Notes on a helical minibinder for a family 43 glycosylhydrolase

The residue to look for first on this target is a tryptophan on a surface strand, its wide, flat, mostly greasy ring open to a partner. A second tryptophan sits in a nearby loop, and between them they give the site its aromatic character. The target is a family 43 glycosylhydrolase from Paenibacillaceae, possibly one domain of the full protein. Enzymes of this family typically trim sugars from plant polysaccharides.

Target sequence: MTKDIRKGDLGDGTYRNPVLAGDYADPSVLRVGDDYYMTHSSFTFAPGLLIWHSKDLVNWRPVGKALDRYIGDVRAPDFIAHEGLYYIYVPVDGKIVALTAPAPEGPWSEPVPLGLEAIDPGHVADQEGNRYLHTGGGNMTKLSNDGS

The binder is an 88-residue helical minibinder.

Starting binder sequence: SRFKRSFRKFLKKNKEAFQEAAEIAKEIQKASGEEREKLLDKFSDIYNELLAAFAEELNPKIKSLKEFLRAIRIFDEEFVKVMKRLLR

Structure prediction before any mutation:
């Protein structure tokens, strides 16, 4: 599905599957010192991956966005810090993409497809610097050193 | 709910911005190709600005991340209803 065929959300009421819509606000929270950052899945009109900041996990203010435009149905992200950079791993229409930034607020890279059809990404790294992405069903995929 | 009442007050306070979003939505319905993509991005920017403003007004009433996420979901649902009304 391309962004050009998203139609009539305002006029004809066409939406993605409502069952999945109820779960689309799945947050990922990242702590950086005394700051908390959170991002979440898409809504009907929001492209997803807005970046919110809090000092107390209760009151949230917008500080950025990882997506400038709608690119598909954005599901549960994994928002992590690794070796001084920040990453978001996220399924978009069932395919994992990665975004990178020098700060939690951005600027965020364009999404990079990982070639992985999966959901529920979870990044881990070992002490030797090897990076892996857990995905739904107990799967694990090795990432390159740059997180892709 | 209390978030719906907050939305109604927010709508009244921000009527011009909601009307601007509706005008862009009308243009989207007529557009194609690159023009349509640019209009969709503009619409998303206005939506995000309104959502951020609504969230800021609700901060004193929010007691948890769960409540925050519910409030922004209610904003999205109510925003859809308003757009449908303004486009009729």
């Amino acid at each position: 599905m391309t962004k050009d065929i998203r139609k009539g959300d305002l006029g004809d009421g066409t939406y993605r599957n409502p069952v999945l819509a109820g779960d689309y606000a799945d947050p990922s929270v990242l702590r950086v010192g005394d700051d908390y950052y959170m991002t979440h899945s898409s809504f009907t009109f929001a492209p997803g991956l807005l970046i919110w900041h809090s000092k107390d996990l209760v009151n949230w203010r917008p500080v950025g966005k990882a997506l400038d435009r709608y690119i598909g149905d954005v599901r549960a992200p994994d928002f992590i810090a690794h070796e001084g950079l920040y990453y978001i791993y996220v399924p978009v229409d069932g395919k994992i993409v990665a975004l990178t930034a020098p700060a939690p607020e951005g600027p965020w890279s364009e999404p990079v497809p990982l070639g992985l059809e999966a959901i529920d990404p979870g990044h881990v790294a070992d002490q030797e610097g090897n990076r892996y992405l857990h995905t739904g069903g107990g799967n694990m995929t090795k990432l390159s050193n740059d997180g892709s | 709910s209390r978030f719906k009442r907050s939305f109604r007050k927010f709508l009244k306070k921000n009527k011009e911005a909601f009307q601007e979003a509706a005008e862009i939505a009308k243009e989207i319905q007529k557009a194609s190709g690159e023009e349509r993509e640019k209009l969709l991005d503009k619409f998303s920017d206005i939506y995000n600005e309104l959502l951020a403003a609504f969230a800021e007004e609700l901060n004193p009433k929010i007691k948890s991340l769960k409540e925050f996420l519910r409030a922004i979901r209610i904003f999205d649902e109510e925003f859809v209803k308003v757009m449908k009304r303004l486009l009729r």

The strand tryptophan is target Trp52 and the loop one is target Trp60. Around them lie target Met38, Leu50 and Pro62, with Phe43, Thr44 and Phe45 to one side and the charged Arg61, Lys65 and Arg69 near the edges. The binder covered this surface with its second and third helices. Binder Leu51, Ala55 and Phe68 lay against Trp52, Phe68 also reached Trp60, and binder Asp45 formed a salt bridge with Lys65.

Structures and outcomes here are both computed: each result is a predicted shift in binding, and nothing was measured. Whether any of these designs really binds is unknown. Each trial was compared with the parent sequence, meaning the best design so far.

Trial 1 was the replacement Val80Ala on the binder's third helix, where Val80 packed against target Thr44 and Phe45. The predicted effect was neutral, and the parent sequence stayed as it was. Ala80 kept Phe45 but lost Thr44. The smaller side chain probably gave up little because this contact was modest to begin with.

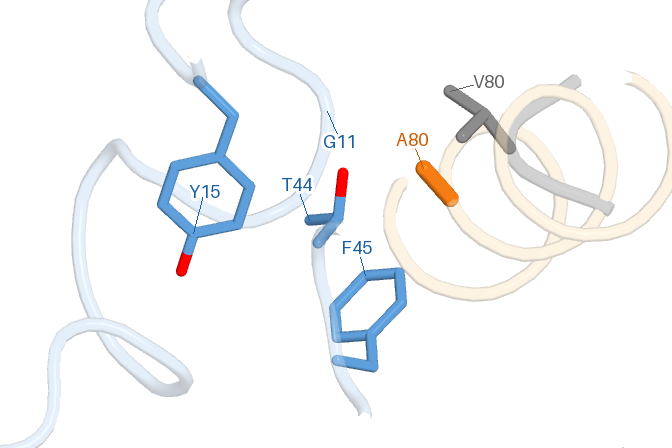
Close-up of binder Val80Ala, old side chain gray and new one orange, with target Gly11, Tyr15, Thr44 and Phe45 in blue. Each close-up shows one of several predicted models, with close polar atoms joined by dashes; a bond that most other predictions lack is treated as absent in the text.

Trial 2 was Phe68Tyr, also on the third helix. Phe68 sat among target Met38, Trp52 and Trp60. The replacement was computed to be strongly unfavorable and was dropped. No dependable placement of the binder was predicted, so there are no new contacts to read. A likely reason is that tyrosine brings a polar hydroxyl into a greasy, aromatic pocket.

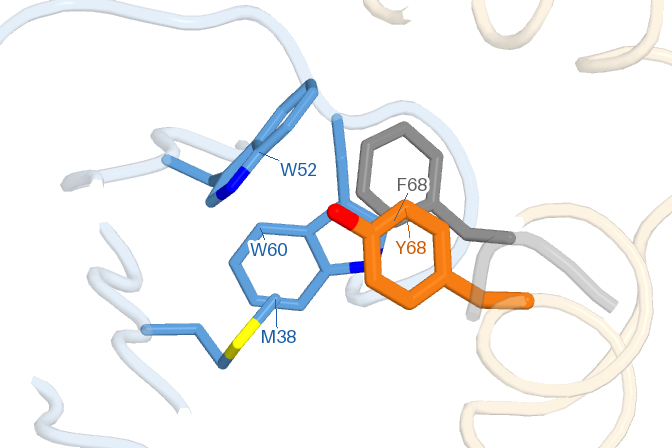
Close-up of binder Phe68Tyr with target Met38, Trp52 and Trp60.

Trial 3 joined Tyr47Gln on the second helix to Lys66Glu on the third. Tyr47 packed on target Phe45 and Ala46; Lys66 had no lasting contact with the target. The pair ranked higher, and both replacements were carried forward. Gln47 still packed on Phe45 and added a hydrogen bond to the backbone of Ala46, while Glu66 packed on and hydrogen-bonded to target Tyr24. New polar contacts may explain the gain, but the two replacements were not separated.

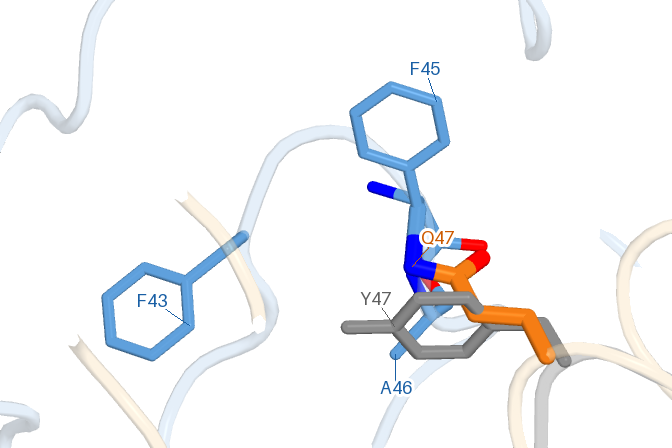
Close-up of binder Tyr47Gln with target Phe43, Phe45 and Ala46.

Trial 4 made three replacements: Ser44Lys and Glu56Ser on the second helix, and Lys63Glu in the loop between helices. Ser44 packed on target Pro47, Glu56 formed a salt bridge with target Arg61, and Lys63 only grazed target Val58. Together they were expected to reduce affinity greatly, and the parent sequence was kept. The predicted complex was too uncertain to give contacts. Losing the negative charge opposite Arg61 is one plausible cost, though no single replacement can be blamed.

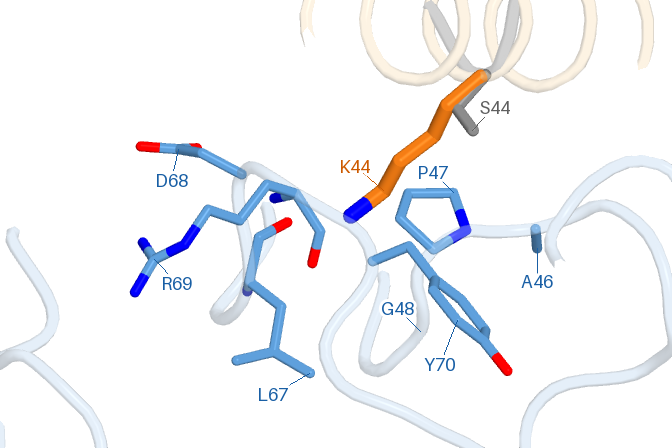
Close-up of binder Ser44Lys, the variant laid onto the earlier design's pose, with target Ala46, Pro47, Gly48, Leu67, Asp68, Arg69 and Tyr70.

Trial 5 paired Lys63Glu with Asp76Ala on the third helix. Lys63 again only grazed Val58, and Asp76 packed on target Phe43. The predicted effect was strongly negative, so neither was kept. Both new residues touched what the old ones had, but the binder shifted, and Asn59, Phe79 and Val80 lost packing contacts elsewhere. The contacts do not show which replacement set off the shift.

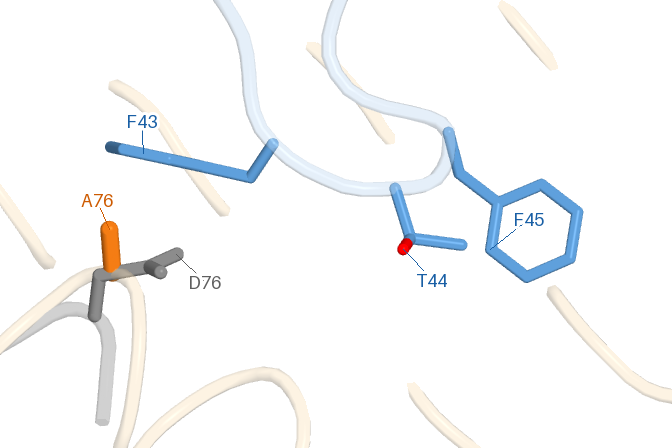
Close-up of binder Asp76Ala with target Phe43, Thr44 and Phe45.

Trial 6 combined Ala55Ser on the second helix with Asp76Arg and Lys84Phe on the third. Ala55 packed on target Trp52 and Asp76 on target Phe43, while Lys84 had no lasting target contact. The trio ranked far lower and was discarded. Again no reliable pose emerged. Reversing the charge at position 76 may have hurt, but the trial cannot isolate it.

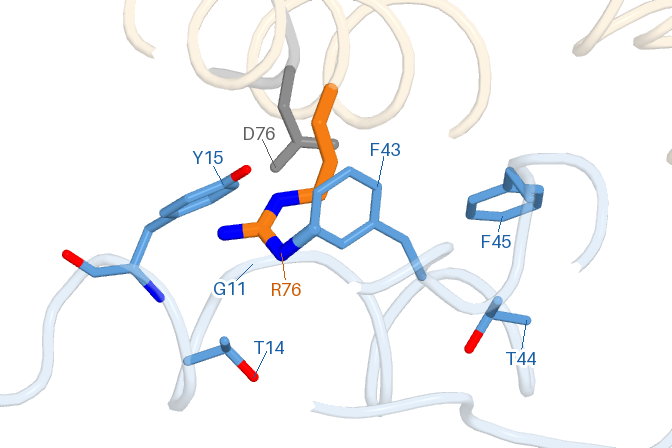
Close-up of binder Asp76Arg with target Gly11, Thr14, Tyr15, Phe43, Thr44 and Phe45.

Trial 7 paired Asp41Asn on the second helix with Leu65Phe on the third. Asp41 packed on target Arg69, and Leu65 on target Trp60. The pair was computed to be favorable, and both replacements joined the parent sequence. Asn41 kept its contact with Arg69. Phe65 held Trp60 and also reached target Pro27, Val29 and Met38, which suggests that a larger aromatic side chain filled this greasy area better, although Asn41 may have contributed.

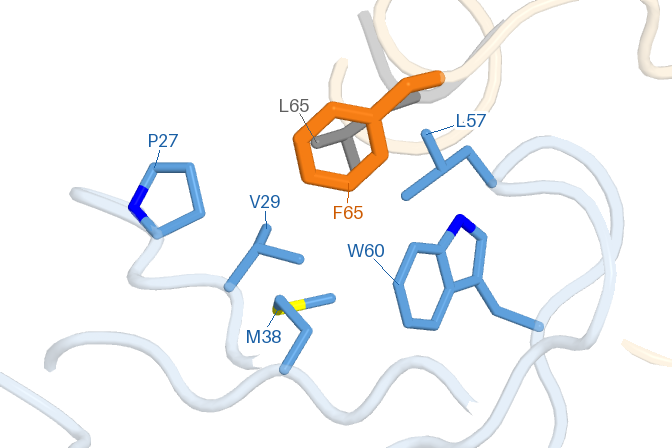
Close-up of binder Leu65Phe with target Pro27, Val29, Met38, Leu57 and Trp60.

Trial 8 made three replacements: Phe43Gln on the second helix, and Phe68Glu and Leu69Ala on the third. Phe43 packed on target Phe45, Phe68 on target Met38, Trp52 and Trp60, and Leu69 on target Pro27. Affinity was expected to fall sharply, and all three were dropped. The binder could not be placed with confidence. Putting a charged glutamate among the tryptophans is a likely contributor, alongside the loss of two other greasy side chains.

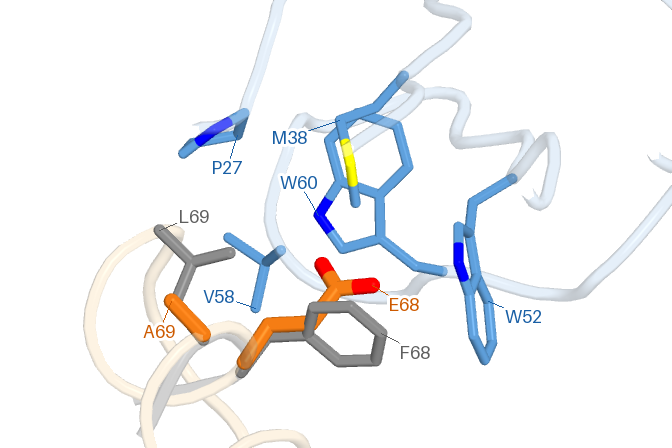
Close-up of binder Phe68Glu and Leu69Ala, the variant laid onto the earlier design's pose, with target Pro27, Met38, Trp52, Val58 and Trp60.

Trial 9 tested Asp76Tyr alone. In this parent sequence Asp76 packed on target Phe43 and hydrogen-bonded to both the backbone and the side chain of target Thr44. The replacement ranked lower and was not kept. Tyr76 packed on target Ser42 and Phe43, but the hydrogen bonds to Thr44 were gone and the binder had shifted. Their loss is the simplest explanation.

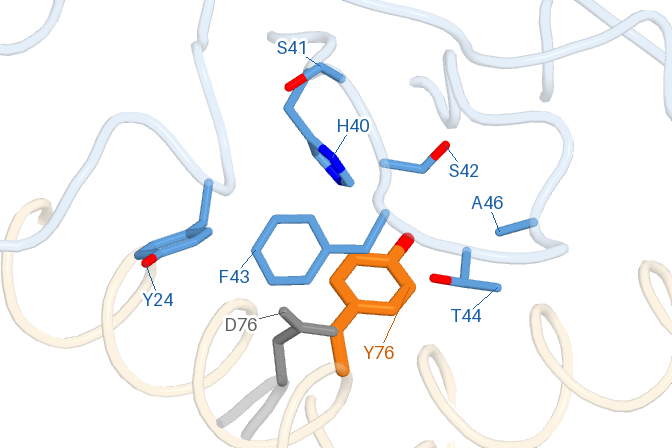
Close-up of binder Asp76Tyr with target Tyr24, His40, Ser41, Ser42, Phe43, Thr44 and Ala46.

Trial 10 paired Phe43Val with Glu56Ile, both on the second helix. Phe43 packed on target Phe45, and Glu56 formed its salt bridge with target Arg61. The predicted effect was negative, and the parent sequence stood. Val43 still met Phe45, and Ile56 packed on target Pro62 instead of pairing with Arg61. The lost charge pair or the smaller residue at 43 could be responsible.

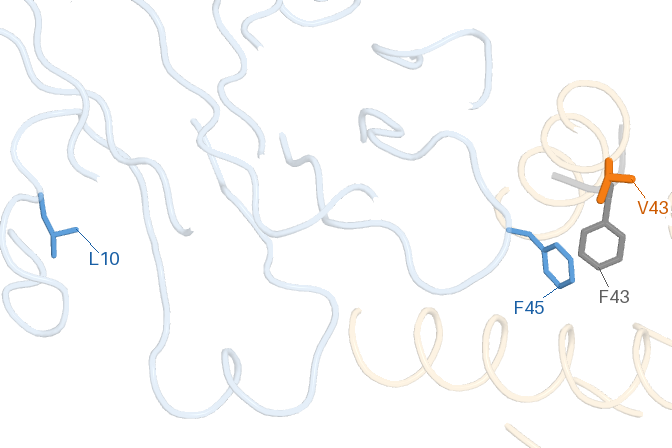
Close-up of binder Phe43Val with target Leu10 and Phe45.

Trial 11 was Ala52Ile on the second helix, where Ala52 packed on target Pro62. It was expected to enhance affinity and was carried forward. Ile52 kept Pro62 and added target Leu50 and Trp52. The larger greasy side chain probably covered more of the surface, even though the binder shifted and Glu56 lost its salt bridge with Arg61.

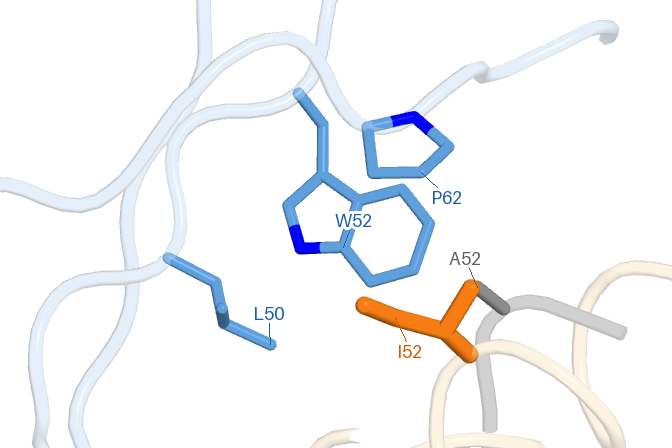
Close-up of binder Ala52Ile with target Leu50, Trp52 and Pro62.

Trial 12 paired Ser44Lys with Asn59Arg on the second helix. Ser44 packed on target Ala46, and Asn59 lightly touched target Val58, Asn59 and Trp60. The pair was computed to be strongly unfavorable and was rejected. Neither new side chain found a lasting contact, and the binder moved. Two added positive charges without partners, near a surface that already carries Arg61, Lys65 and Arg69, may be the reason.

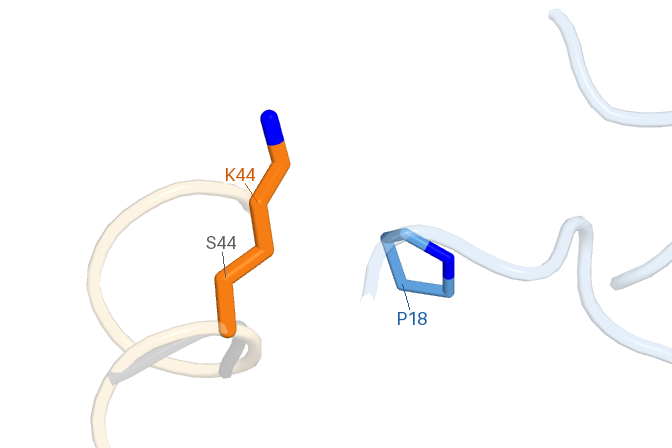
Close-up of binder Ser44Lys, the old binder laid onto the new pose, with target Pro18.

Trial 13 was Ser32Gly, in a binder loop with no lasting target contact. The predicted effect was negligible, and the parent sequence was unchanged. Gly32 made no contact either, which fits a position away from the interface.

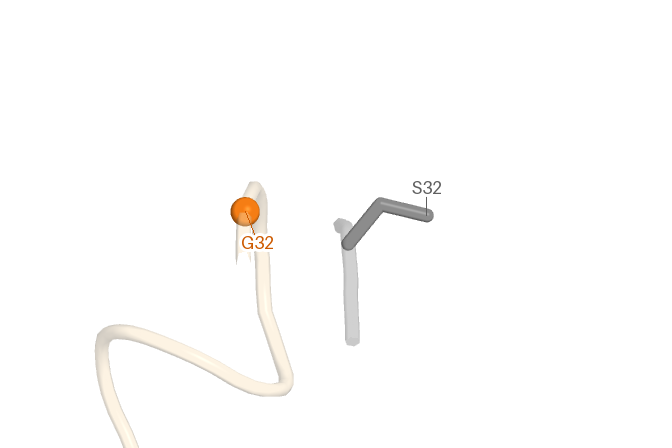
Close-up of binder Ser32Gly, with no target residue close enough to be drawn.

Trial 14 paired Ile62Leu in the loop between helices with Lys84Glu on the third helix. Ile62 only brushed target Val58, and Lys84 touched nothing steadily. The pair ranked lower and was dropped. Both positions looked as before; elsewhere, Asn59 gained a hydrogen bond to the backbone of target Trp60 and Phe65 lost target Leu57. These contacts do not clearly explain the result.

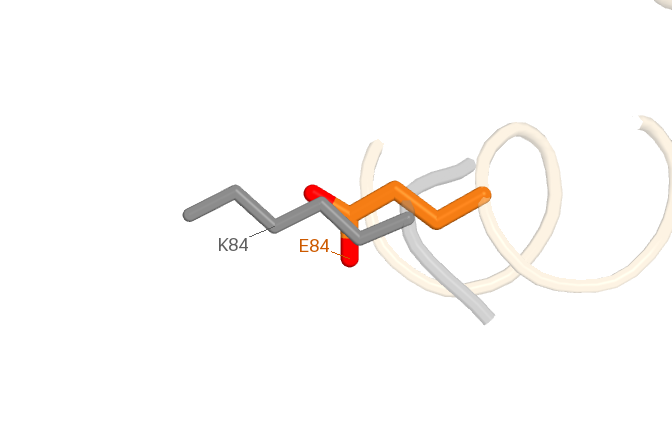
Close-up of binder Lys84Glu, with no target residue close enough to be drawn.

Trial 15 combined Ser44Gly and Ala55Met on the second helix with Asp76Tyr on the third. Ser44 packed on target Ala46, Ala55 on target Trp52, and Asp76 on target Phe43, this time without hydrogen bonds to Thr44. The predicted effect was positive, and all three were carried forward. Gly44 made only slight contact, Met55 stayed on Trp52, and Tyr76 packed on target His40 and Ser42. Larger side chains at 55 and 76 may have improved coverage, but the credit cannot be divided.

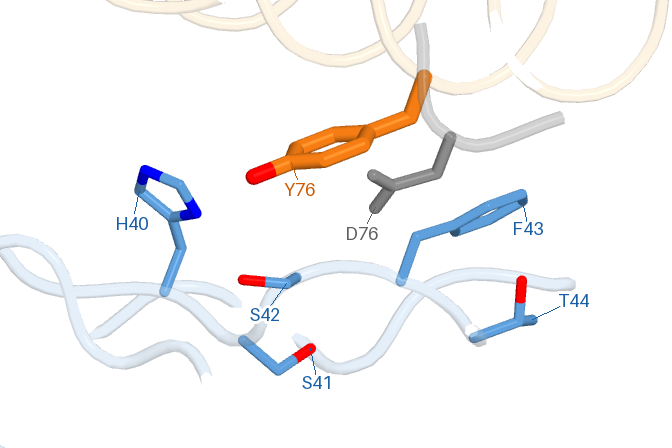
Close-up of binder Asp76Tyr with target His40, Ser41, Ser42, Phe43 and Thr44.

Trial 16 made three replacements: Gln47Phe and Leu51Ile on the second helix, and Phe68Tyr on the third. Gln47 now only skimmed target Ser42, Leu51 packed on target Trp52, and Phe68 on target Met38, Trp52 and Trp60. The trio ranked far lower, and none was kept. Phe47 gained Phe45 and Tyr68 kept all its neighbors, but Ile51 lost Trp52 and the salt bridge from Asp45 to Lys65 disappeared. Those losses may have contributed, as may the hydroxyl at 68.

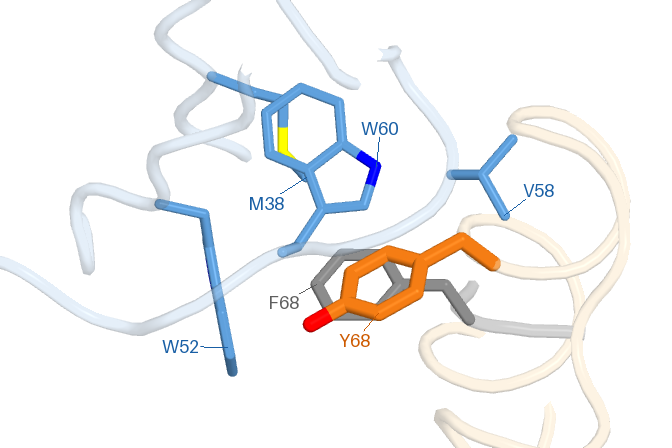
Close-up of binder Phe68Tyr with target Met38, Trp52, Val58 and Trp60.

Trial 17 combined Asn48Ser on the second helix, Ile62Leu in the loop and Tyr76Asp on the third helix. Asn48 packed on target Leu50, Ile62 brushed Val58, and Tyr76 packed on His40 and Ser42. Affinity was expected to drop, and the parent sequence was retained. Ser48 held Leu50 only loosely, Asp76 returned to Phe43, and Leu51 lost Trp52 as the binder shifted. Smaller side chains at 48 and 76 may have weakened the packing, with no way to tell them apart.

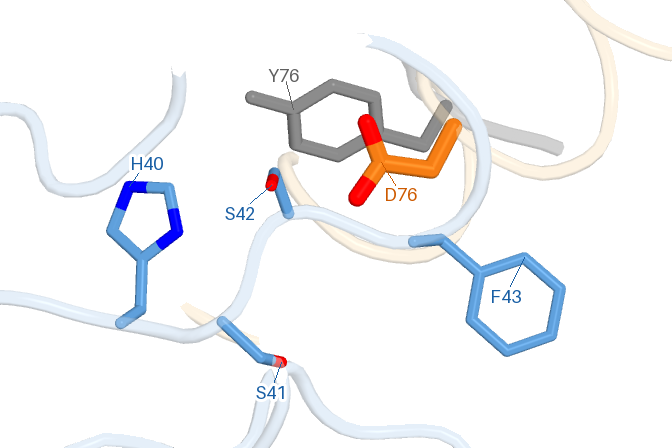
Close-up of binder Tyr76Asp with target His40, Ser41, Ser42 and Phe43.

Trial 18 was Leu69Tyr on the third helix, where Leu69 packed on target Pro27. It ranked level with the parent sequence and was not adopted. Tyr69 kept Pro27, packed on target Asp26 and hydrogen-bonded to the backbone of target Ala25. The binder also shifted, and Phe65 exchanged Leu57 for Met38. Perhaps the new contacts were offset by that adjustment.

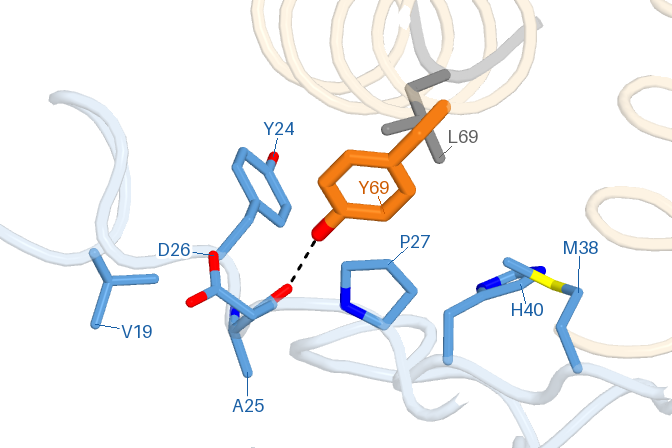
Close-up of binder Leu69Tyr with target Val19, Tyr24, Ala25, Asp26, Pro27, Met38 and His40.

Trial 19 was Asn48Tyr on the second helix, where Asn48 packed on target Leu50. The replacement was computed to be unfavorable and was left out. Tyr48 touched target Pro47, Leu50 and Lys65, yet the binder shifted, Asp45 lost its salt bridge with Lys65, and Leu51 lost Trp52. The bulkier side chain probably gained its own contacts at the expense of its neighbors'.

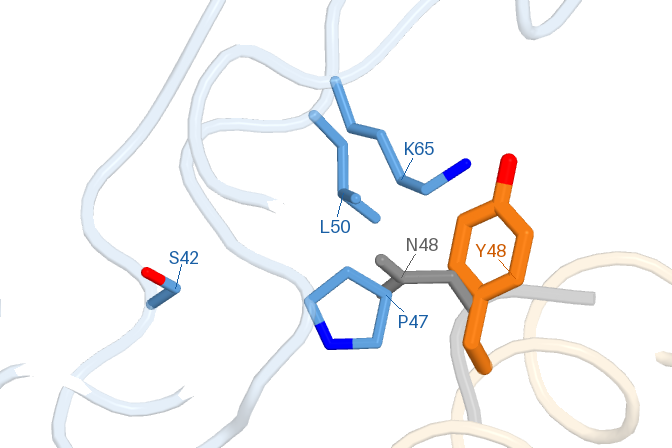
Close-up of binder Asn48Tyr with target Ser42, Pro47, Leu50 and Lys65.

The best design overall was therefore the one from trial 15. It ranked far higher than the start, and its interface was predicted with confidence. It carries Asp41Asn, Ser44Gly, Tyr47Gln, Ala52Ile, Ala55Met, Leu65Phe, Lys66Glu and Asp76Tyr.

Final binder sequence: SRFKRSFRKFLKKNKEAFQEAAEIAKEIQKASGEEREKLLNKFGDIQNELLIAFMEELNPKIKSFEEFLRAIRIFYEEFVKVMKRLLR

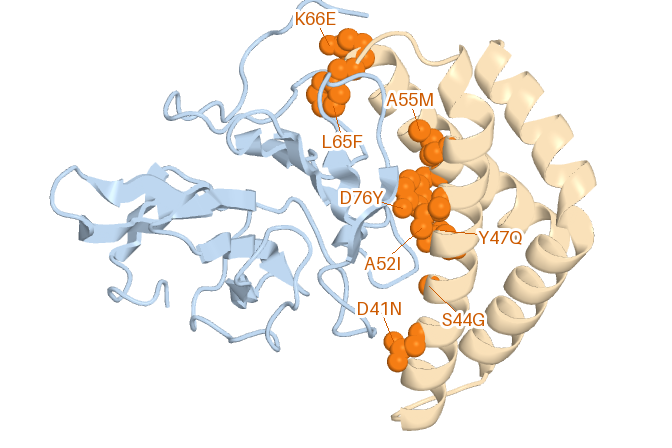
The whole final complex, target pale blue and binder pale orange, with the side chains that differ from the start shown as orange spheres.

What do the predictions favor on this target? Above all, a greasy core over Trp52 and Trp60. Binder position 68 should stay phenylalanine: tyrosine alone was strongly unfavorable, and both groups of replacements that altered this residue also fared far worse. Position 52 favors a branched greasy side chain such as isoleucine, the clearest single gain. Phenylalanine at 65 and methionine at 55 look suitable for the same surface, though each arrived with other replacements. Leucine at 51 is worth keeping on Trp52, since designs that lost this contact ranked lower, always amid other changes.

Around that core, the predictions favor restraint. Asp45 suits Lys65 as a charge partner. Position 48 seems to want a medium-sized side chain such as asparagine, as tyrosine ranked lower and serine did so in company. Position 69 accepts leucine or tyrosine about equally. Position 76 depends on its surroundings: tyrosine was unfavorable alone in an earlier parent sequence but part of a favorable trio later, so it should be judged again whenever its neighbors change.

Things to avoid are polar or charged groups at position 68, lysine at position 44, which twice appeared in strongly unfavorable groups, and bulk that pushes the second helix out of place. A new contact is worth having only if the contacts around it survive.